Antibody Fv variants against an Enterobacteriaceae DUF4222 domain-containing protein

The target was a DUF4222 domain-containing protein from Enterobacteriaceae: MINVTGCQIHDGGTRRVWFFNDNSQVVELMNVPLRQRLKFYNASNNTIRTKDVQAEMKRAIERFKKLRGIK

The starting Fv, with heavy (HC) and light (LC) chains each numbered sequentially, was: VH: QITLKESGPTLVKPTQTLTLTCTVSGFSLTSSEIHWIRQPPGKALEWLGVIWYNDNKYYNAAFMSRLTITKDNSKNQVVLTMNNMDPVDTATYYCARASEDVYGFDYWGQGTLVTVSS VL: DIQMTQSPSSLSASVGDRVTITCKASQDIDQFLAWYQQKPGKAPKLLIYDADDRFTGVPDRFSGSGYGTDFTFTISSLQPEDIATYFCQQSESDPLTFGQGTKLEIK

A model of the two together, with the target as the first chain:
């Protein structure tokens, strides 16, 4: 099961990077007109284009946010 | 039923200030983002700006010096103010809701044509 | 600003034809591309988001594909009610920008 292991804020708050237990990552673009502009990368830093995998990663982020009280 | 509707003057003289009101129903402004988008006759849509649920605002740099977006959550209203109108600003003005689940505008108002002419 | 260039500007096709419209972004926009249908005097309607996902209630004859800079919108079998102008829109970066549109007519 894929789970978030942590996140970091970068570039003066314009990016948030979510780290996963399989070494994949999601880069969240912040301070943009539309919310939740997410970019998905596997452990080899290649783009994940599979929509089912992207959805699983989004759900893992939302679980982590809820458990930690993160917005 | 989710709806948005633009209201305001349809004719504005050059140099005057345009004020348009977007009235929303079927959802809360405390949990949504409202965008203003215009379409000059026969031309591409132009994004003007957005106001977020938390009052954060982002404006298209091309209009930023003369554009203000405000809202009143209790009245379900979002207001566009655009100073120093010019005939090139003649367009249909839309308000639209950003979808939380998809990257796009899922609901639009019907639009209002604003003509800037002497 | 990211420029969105559509091709063709207009086209004429017969009922039942397969119609293809392309959209090219001046920079990589990943999957952040939407397609809209706009009929005369009406607001745009969202058809496709995330490059290839159909919005709720959109007939399955409408589809999208692409990633990065080159995107394609397809109507698999043109219907009379599909007469409209079609726009792409990127949501990767500020400002949000739209293609110039493709006017679709029935022969």

Every structure and effect described here came from a model's prediction and assessment of the interface, and none was measured.

Variant 1 combined HC E33→D (CDR-H1), W52→Y (CDR-H2) and E100→K (CDR-H3), and the modelled interface stayed about level. The aspartate kept the salt bridge to target R35, while the lysine gave up its own. The tyrosine still lay against target R35, but it lost the tryptophan's packing on target P33 and hydrogen-bonded to the target backbone at V32 instead of P33. Gains and losses may have cancelled. The starting Fv remained the parent sequence, the best design so far.

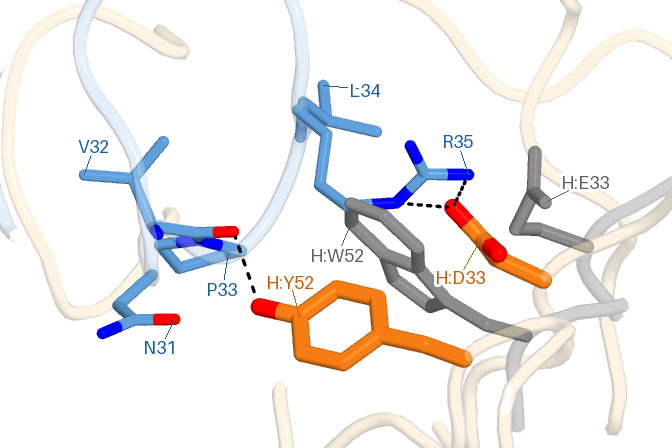
HC W52→Y and E33→D beside target N31 to R35, with old side chains in gray, new ones in orange and target residues in blue. Each close-up shows one of several predicted models, with close polar atoms joined by dashes; the discussion ignores those that don't recur across predictions.

With HC E33→S, E100→I and F105→Y (CDR-H3) in variant 2, the modelled interface deteriorated. No reliable pose was predicted. Removing both acidic partners of target R35 is a plausible cause, though the change at HC 105, on the fringe of target L34, could also have mattered.

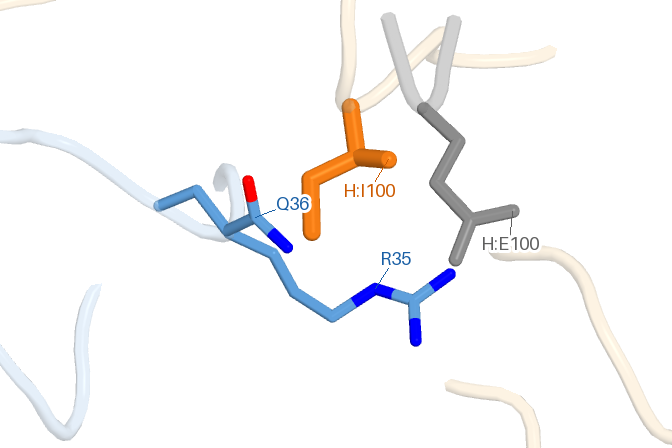
HC E100→I near target R35 and Q36, overlaid on the earlier design's pose.

Variant 3 carried HC E33→D with the CDR-H3 changes S99→T and Y103→Q, and the modelled interface improved greatly. The aspartate held the salt bridge to target R35, which the threonine just reached. HC Y103 had hydrogen-bonded to the backbone of target Q36 and L38, whereas the glutamine bonded to target R37 and kept the packing on Q36 and R37. LC D30 also settled against target K39, and LC S91 against target L34. All three changes entered the parent sequence.

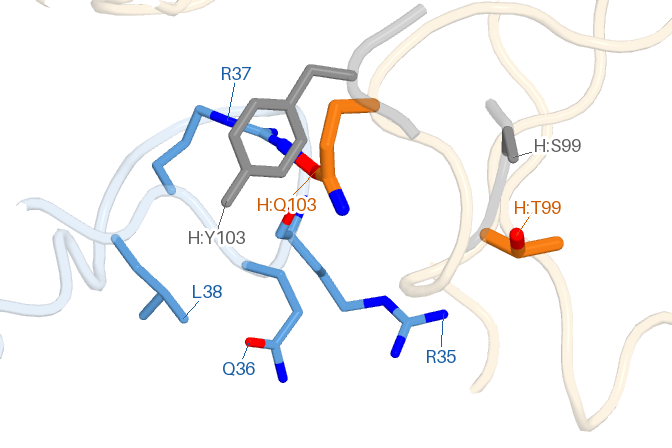
HC Y103→Q and S99→T with target R35, Q36, R37 and L38.

HC W52→Y, HC Q103→Y and LC Q31→D (CDR-L1) made up variant 4, whose modelled interface deteriorated sharply. The replaced residues had supplied hydrogen bonds to target P33, R37 and Q54, respectively. The variant could not be placed with confidence, and the loss could not be assigned to any one change.

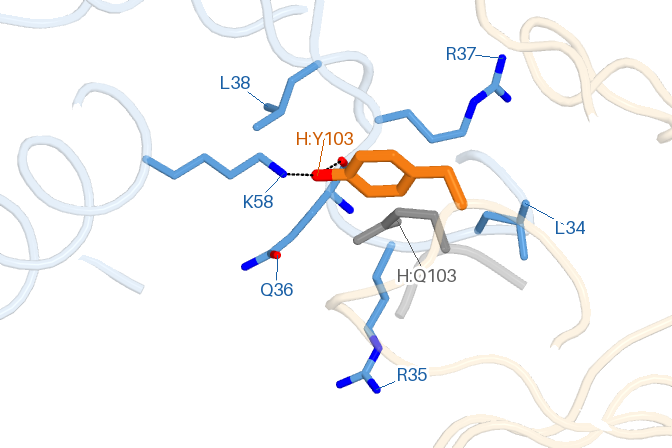
HC Q103→Y with target L34 to L38 and K58.

In variant 5, HC D33→E alone made the modelled interface deteriorate. The glutamate kept the salt bridge to target R35 and even added packing against it, so the contacts do not explain the result. The shorter acid may simply meet this arginine with better geometry.

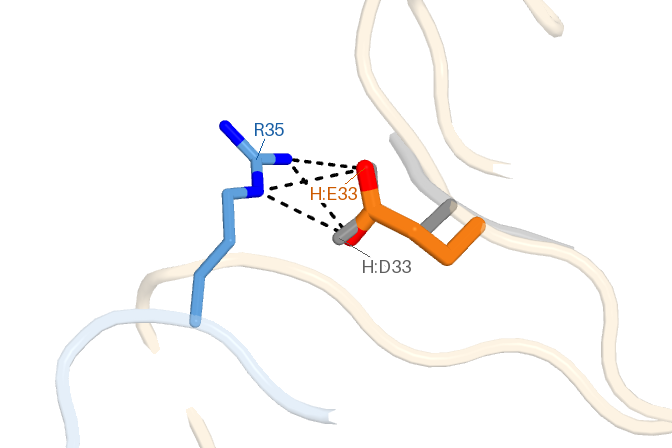
HC D33→E beside target R35.

Variant 6 joined HC D33→E to T99→S and G104→A in CDR-H3, and the modelled interface deteriorated. The glutamate again paired with target R35, but the serine lost the threonine's faint contact with that arginine, and the alanine lost the glycine's with target L34. Packing of HC Y58 on target N31 and of LC S91 on target L34 also disappeared.

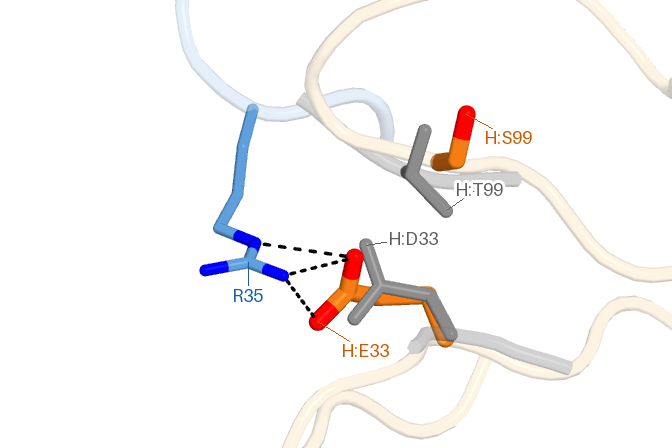
HC D33→E and T99→S around target R35.

HC T99→S by itself, in variant 7, caused a large deterioration of the modelled interface. Although the threonine had only grazed target R35, replacing it cost the hydrogen bond from HC Q103 to target R37 and the packing of HC W52 on target P33. New LC contacts with target L34 and R37 did not compensate. The branched threonine may have helped shape this particular version of CDR-H3.

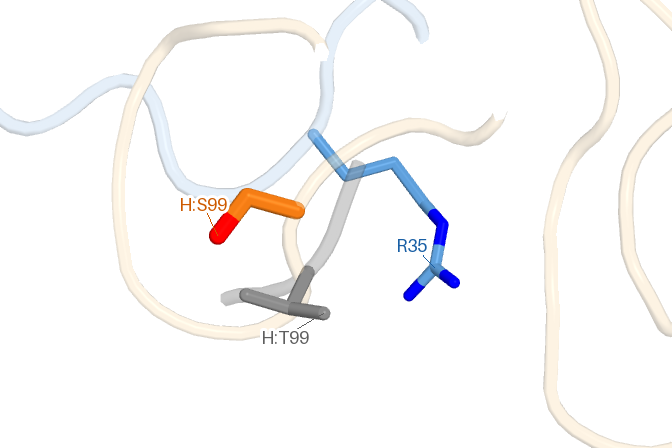
HC T99→S next to target R35.

Variant 8 brought together HC W52→Y, LC F32→E (CDR-L1) and LC Q89→I (CDR-L3). The modelled interface deteriorated severely, leaving no dependable pose. LC F32 had rested on target R37, L38 and K39, while LC Q89 had scarcely reached target L34. Losing the phenyl ring is a reasonable suspect, since variant 1 had kept a pose with HC Y52, but the changes were not separated.

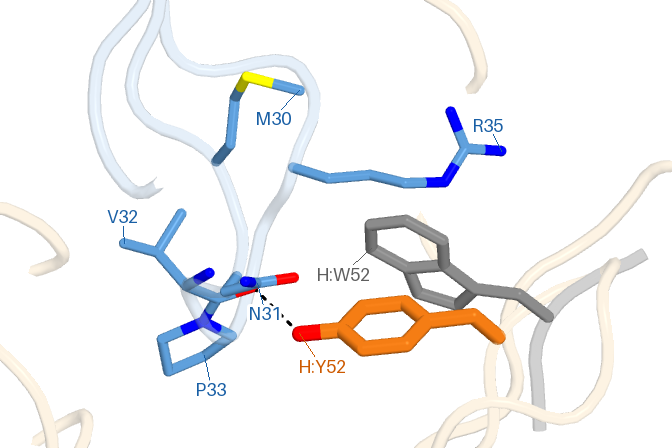
HC W52→Y with target M30, N31, V32, P33 and R35.

When variant 9 introduced HC E100→R, the modelled interface deteriorated. The glutamate had formed a salt bridge with target R35 and a hydrogen bond with target Q36. Arginine kept only the packing on that glutamine and brought positive charge close to target R35 and K65, which suggests repulsion in place of attraction.

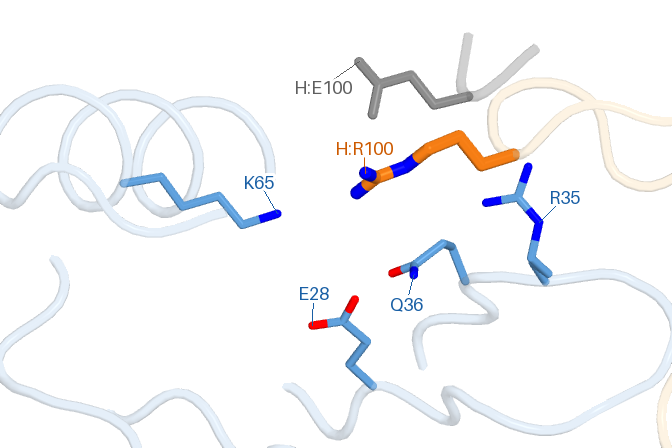
HC E100→R among target E28, R35, Q36 and K65.

Variant 10 made the CDR-L1 change LC D30→W, and the modelled interface deteriorated. Both side chains lay against target K39, but with tryptophan present, LC F32 no longer packed on target L38, nor HC Q103 on target R37. The bulky ring may have disturbed nearby packing, and it removed a negative charge beside a lysine.

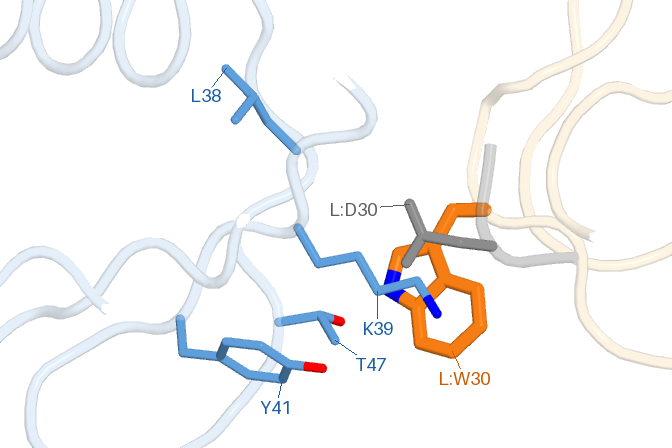
LC D30→W with target L38, K39, Y41 and T47.

Three CDR-H3 changes, HC A98→S, T99→S and Q103→S, improved the modelled interface in variant 11. HC S103 retained a hydrogen bond to target R37 without the glutamine's packing, while HC 98 and 99 still only brushed target L34 and R35. Elsewhere, HC Y58 gained contact with target V32 and LC E92 with target L29. Because HC T99→S had been costly alone, its effect evidently depended on the rest of the loop, perhaps because a smaller residue at HC 103 needed less support. The three serines were carried into the parent sequence.

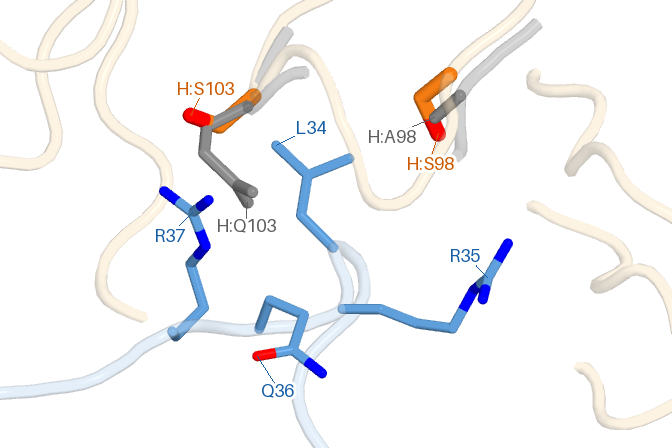
HC Q103→S and A98→S with target L34, R35, Q36 and R37.

Variant 12 contained HC Y58→F (CDR-H2), E100→D and G104→R, and its modelled interface deteriorated markedly. The phenylalanine touched only target N31, where the tyrosine had also covered V32 and P33. The aspartate, presumably too short here, lost the salt bridge to target R35 and the hydrogen bond to target Q36. The new arginine hardly met target L34, and target R37 lost its bonds to HC S103 and LC D50, possibly through crowding or the added positive charge.

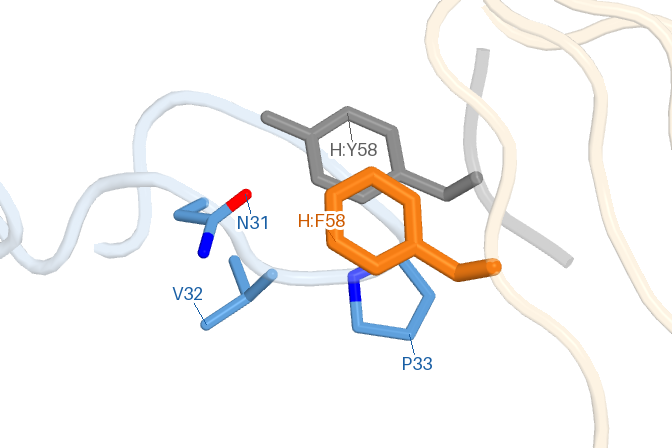
HC Y58→F beside target N31, V32 and P33.

LC D50→E, in CDR-L2, led the modelled interface to deteriorate in variant 13. The backbone hydrogen bond to target K51 survived, but the salt bridge to target R37 did not. With the charge unchanged, the extra methylene probably moved the carboxylate out of position.

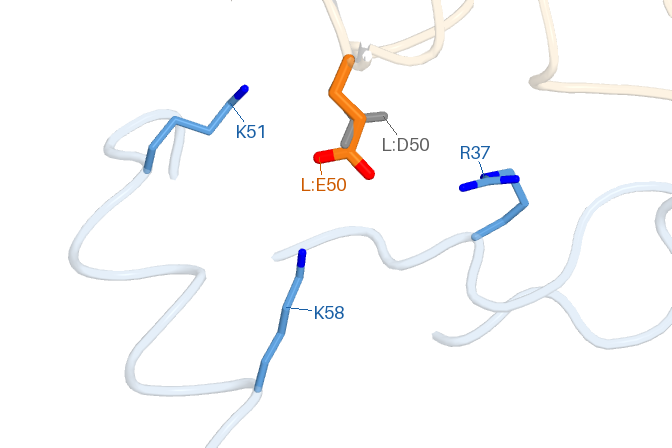
LC D50→E with target R37, K51 and K58.

Variant 14 combined HC W52→V, HC Y58→T and LC E92→Y (CDR-L3), and the modelled interface deteriorated steeply. No trustworthy pose emerged. The two HC aromatics had covered target N31, V32, P33 and R35, and LC E92 had formed a salt bridge with target K39. Lost surface and lost charge pairing could each have contributed.

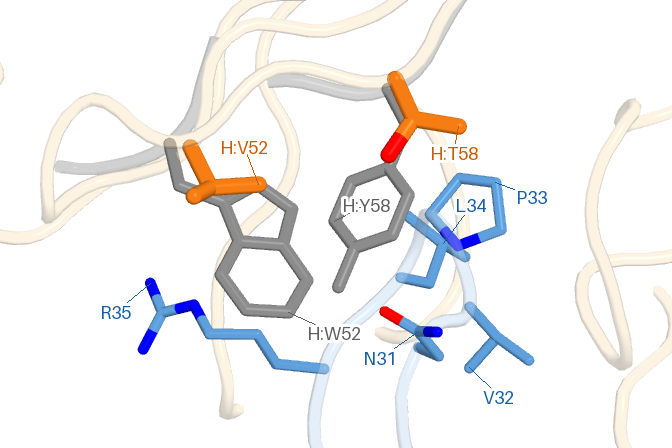
HC W52→V and Y58→T near target N31 to R35, overlaid on the earlier design's pose.

With HC G104→A alone, in variant 15, the modelled interface improved. Like the glycine, the alanine only skimmed target L34, but its surroundings shifted. HC S103 gained a hydrogen bond to the backbone of target R35, the HC S31 backbone bonded to the same residue, and LC L96 packed on target L34. The methyl group may have steadied the loop. In variant 6 this change had come with two unfavorable ones and a different CDR-H3; here it joined the parent sequence.

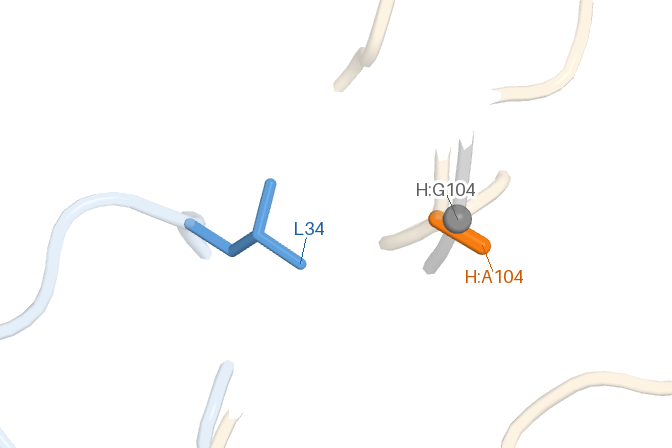
HC G104→A next to target L34.

Variant 16 carried HC S99→D, HC S103→T and LC F32→M, and the modelled interface deteriorated greatly. The threonine made neither of the serine's hydrogen bonds to target R35 and R37, despite also having a hydroxyl. The methionine reached only target K39, where the ring had spanned R37 to K39, and the aspartate stayed marginal to target R35. LC Q31 also lost its bond to target Q54. A weaker hold around target R37 is a likely part of the explanation.

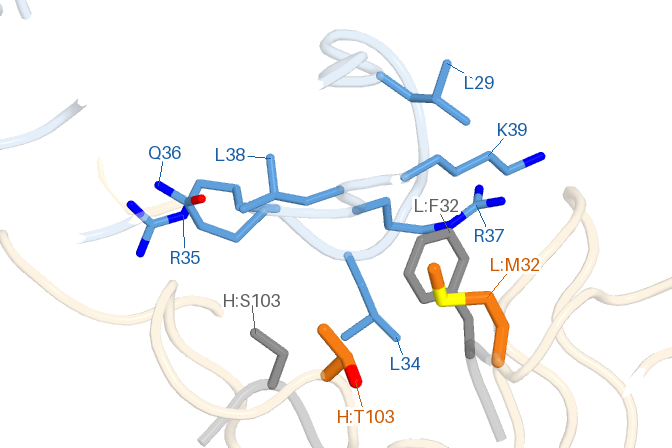
LC F32→M and HC S103→T with target L29 and L34 to K39.

In variant 17, HC S98→D produced a large deterioration of the modelled interface. The serine had sat at the edge of target L34, and the variant had no convincing pose. Both alanine and serine had been accommodated here, so a larger, charged group may fit poorly near the leucine or distort the loop.

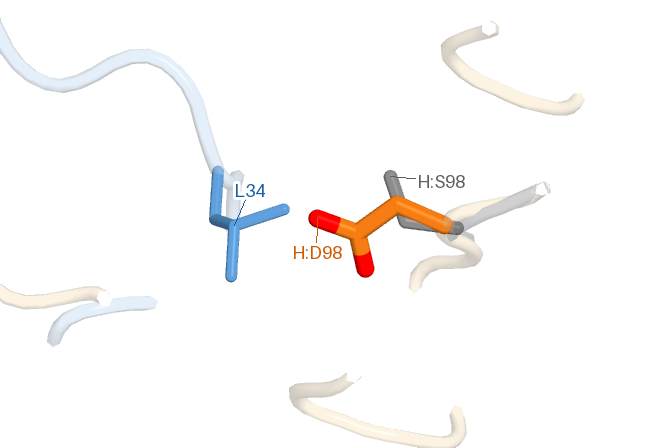
HC S98→D near target L34, overlaid on the earlier design's pose.

Variant 18 made the CDR-L2 change LC D53→G, and the modelled interface deteriorated sharply. The aspartate's salt bridge to target K51 vanished, and the glycine made no lasting contact. A new hydrogen bond from LC Q31 to that lysine did not offset the loss. The charge pair appears important, although glycine may also have loosened the loop.

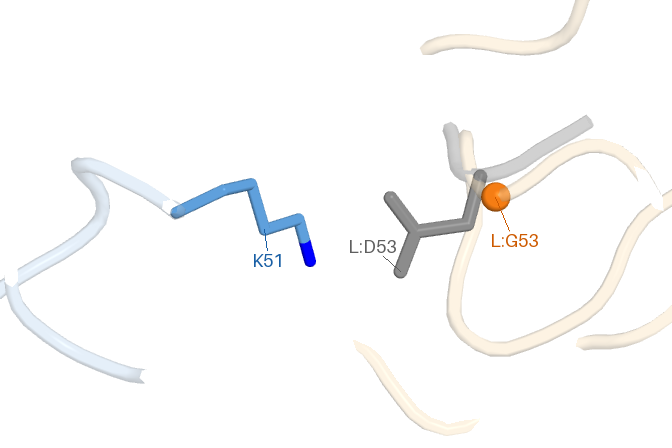
LC D53→G beside target K51.

The best design overall was variant 15: VH: QITLKESGPTLVKPTQTLTLTCTVSGFSLTSSDIHWIRQPPGKALEWLGVIWYNDNKYYNAAFMSRLTITKDNSKNQVVLTMNNMDPVDTATYYCARSSEDVSAFDYWGQGTLVTVSS VL: DIQMTQSPSSLSASVGDRVTITCKASQDIDQFLAWYQQKPGKAPKLLIYDADDRFTGVPDRFSGSGYGTDFTFTISSLQPEDIATYFCQQSESDPLTFGQGTKLEIK

It differed from the start by HC E33→D, A98→S, Y103→S and G104→A, with HC 99 back at serine. Its modelled interface was greatly improved over the starting one and was predicted with confidence.

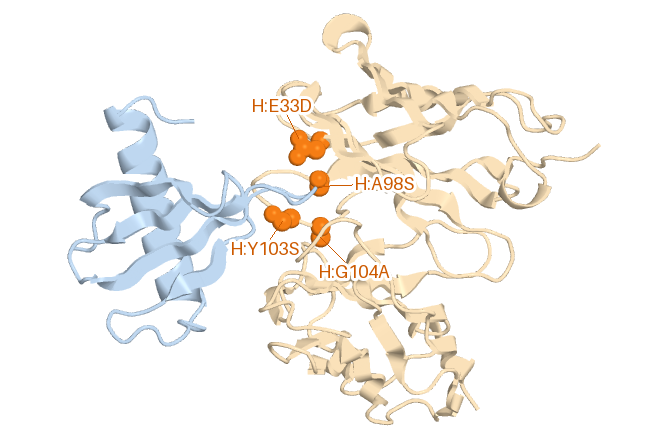
The whole final complex, with the target in pale blue, the binder in pale orange and side chains that differ from the start as orange spheres.

Taken together, the predictions favored acids of suitable length facing the target's basic residues. HC D33 paired with target R35, LC D50 with target R37, LC E92 with target K39, and LC D52 and D53 with target K51. Aspartate did better than glutamate at HC 33 and LC 50. At HC 100, glutamate did better than arginine, though in the best design it bonded to target Q36 and lay near the like charge of target E62.

The favored designs also kept aromatic cover, with HC W52 and Y58 around target P33 and LC F32 across target R37 to K39, although these were only ever changed in combination. In CDR-H3 the predictions preferred a set of small residues, with serine at HC 103 bonding to target R35 and R37, alanine at HC 104, and small neutral side chains at HC 98 and 99, where the choice depended on the rest of the loop. They argued against stripping acids from around target R35 or K51, placing aspartate at HC 98, adding tryptophan at LC 30, and trading the aromatic rings for smaller or more flexible side chains.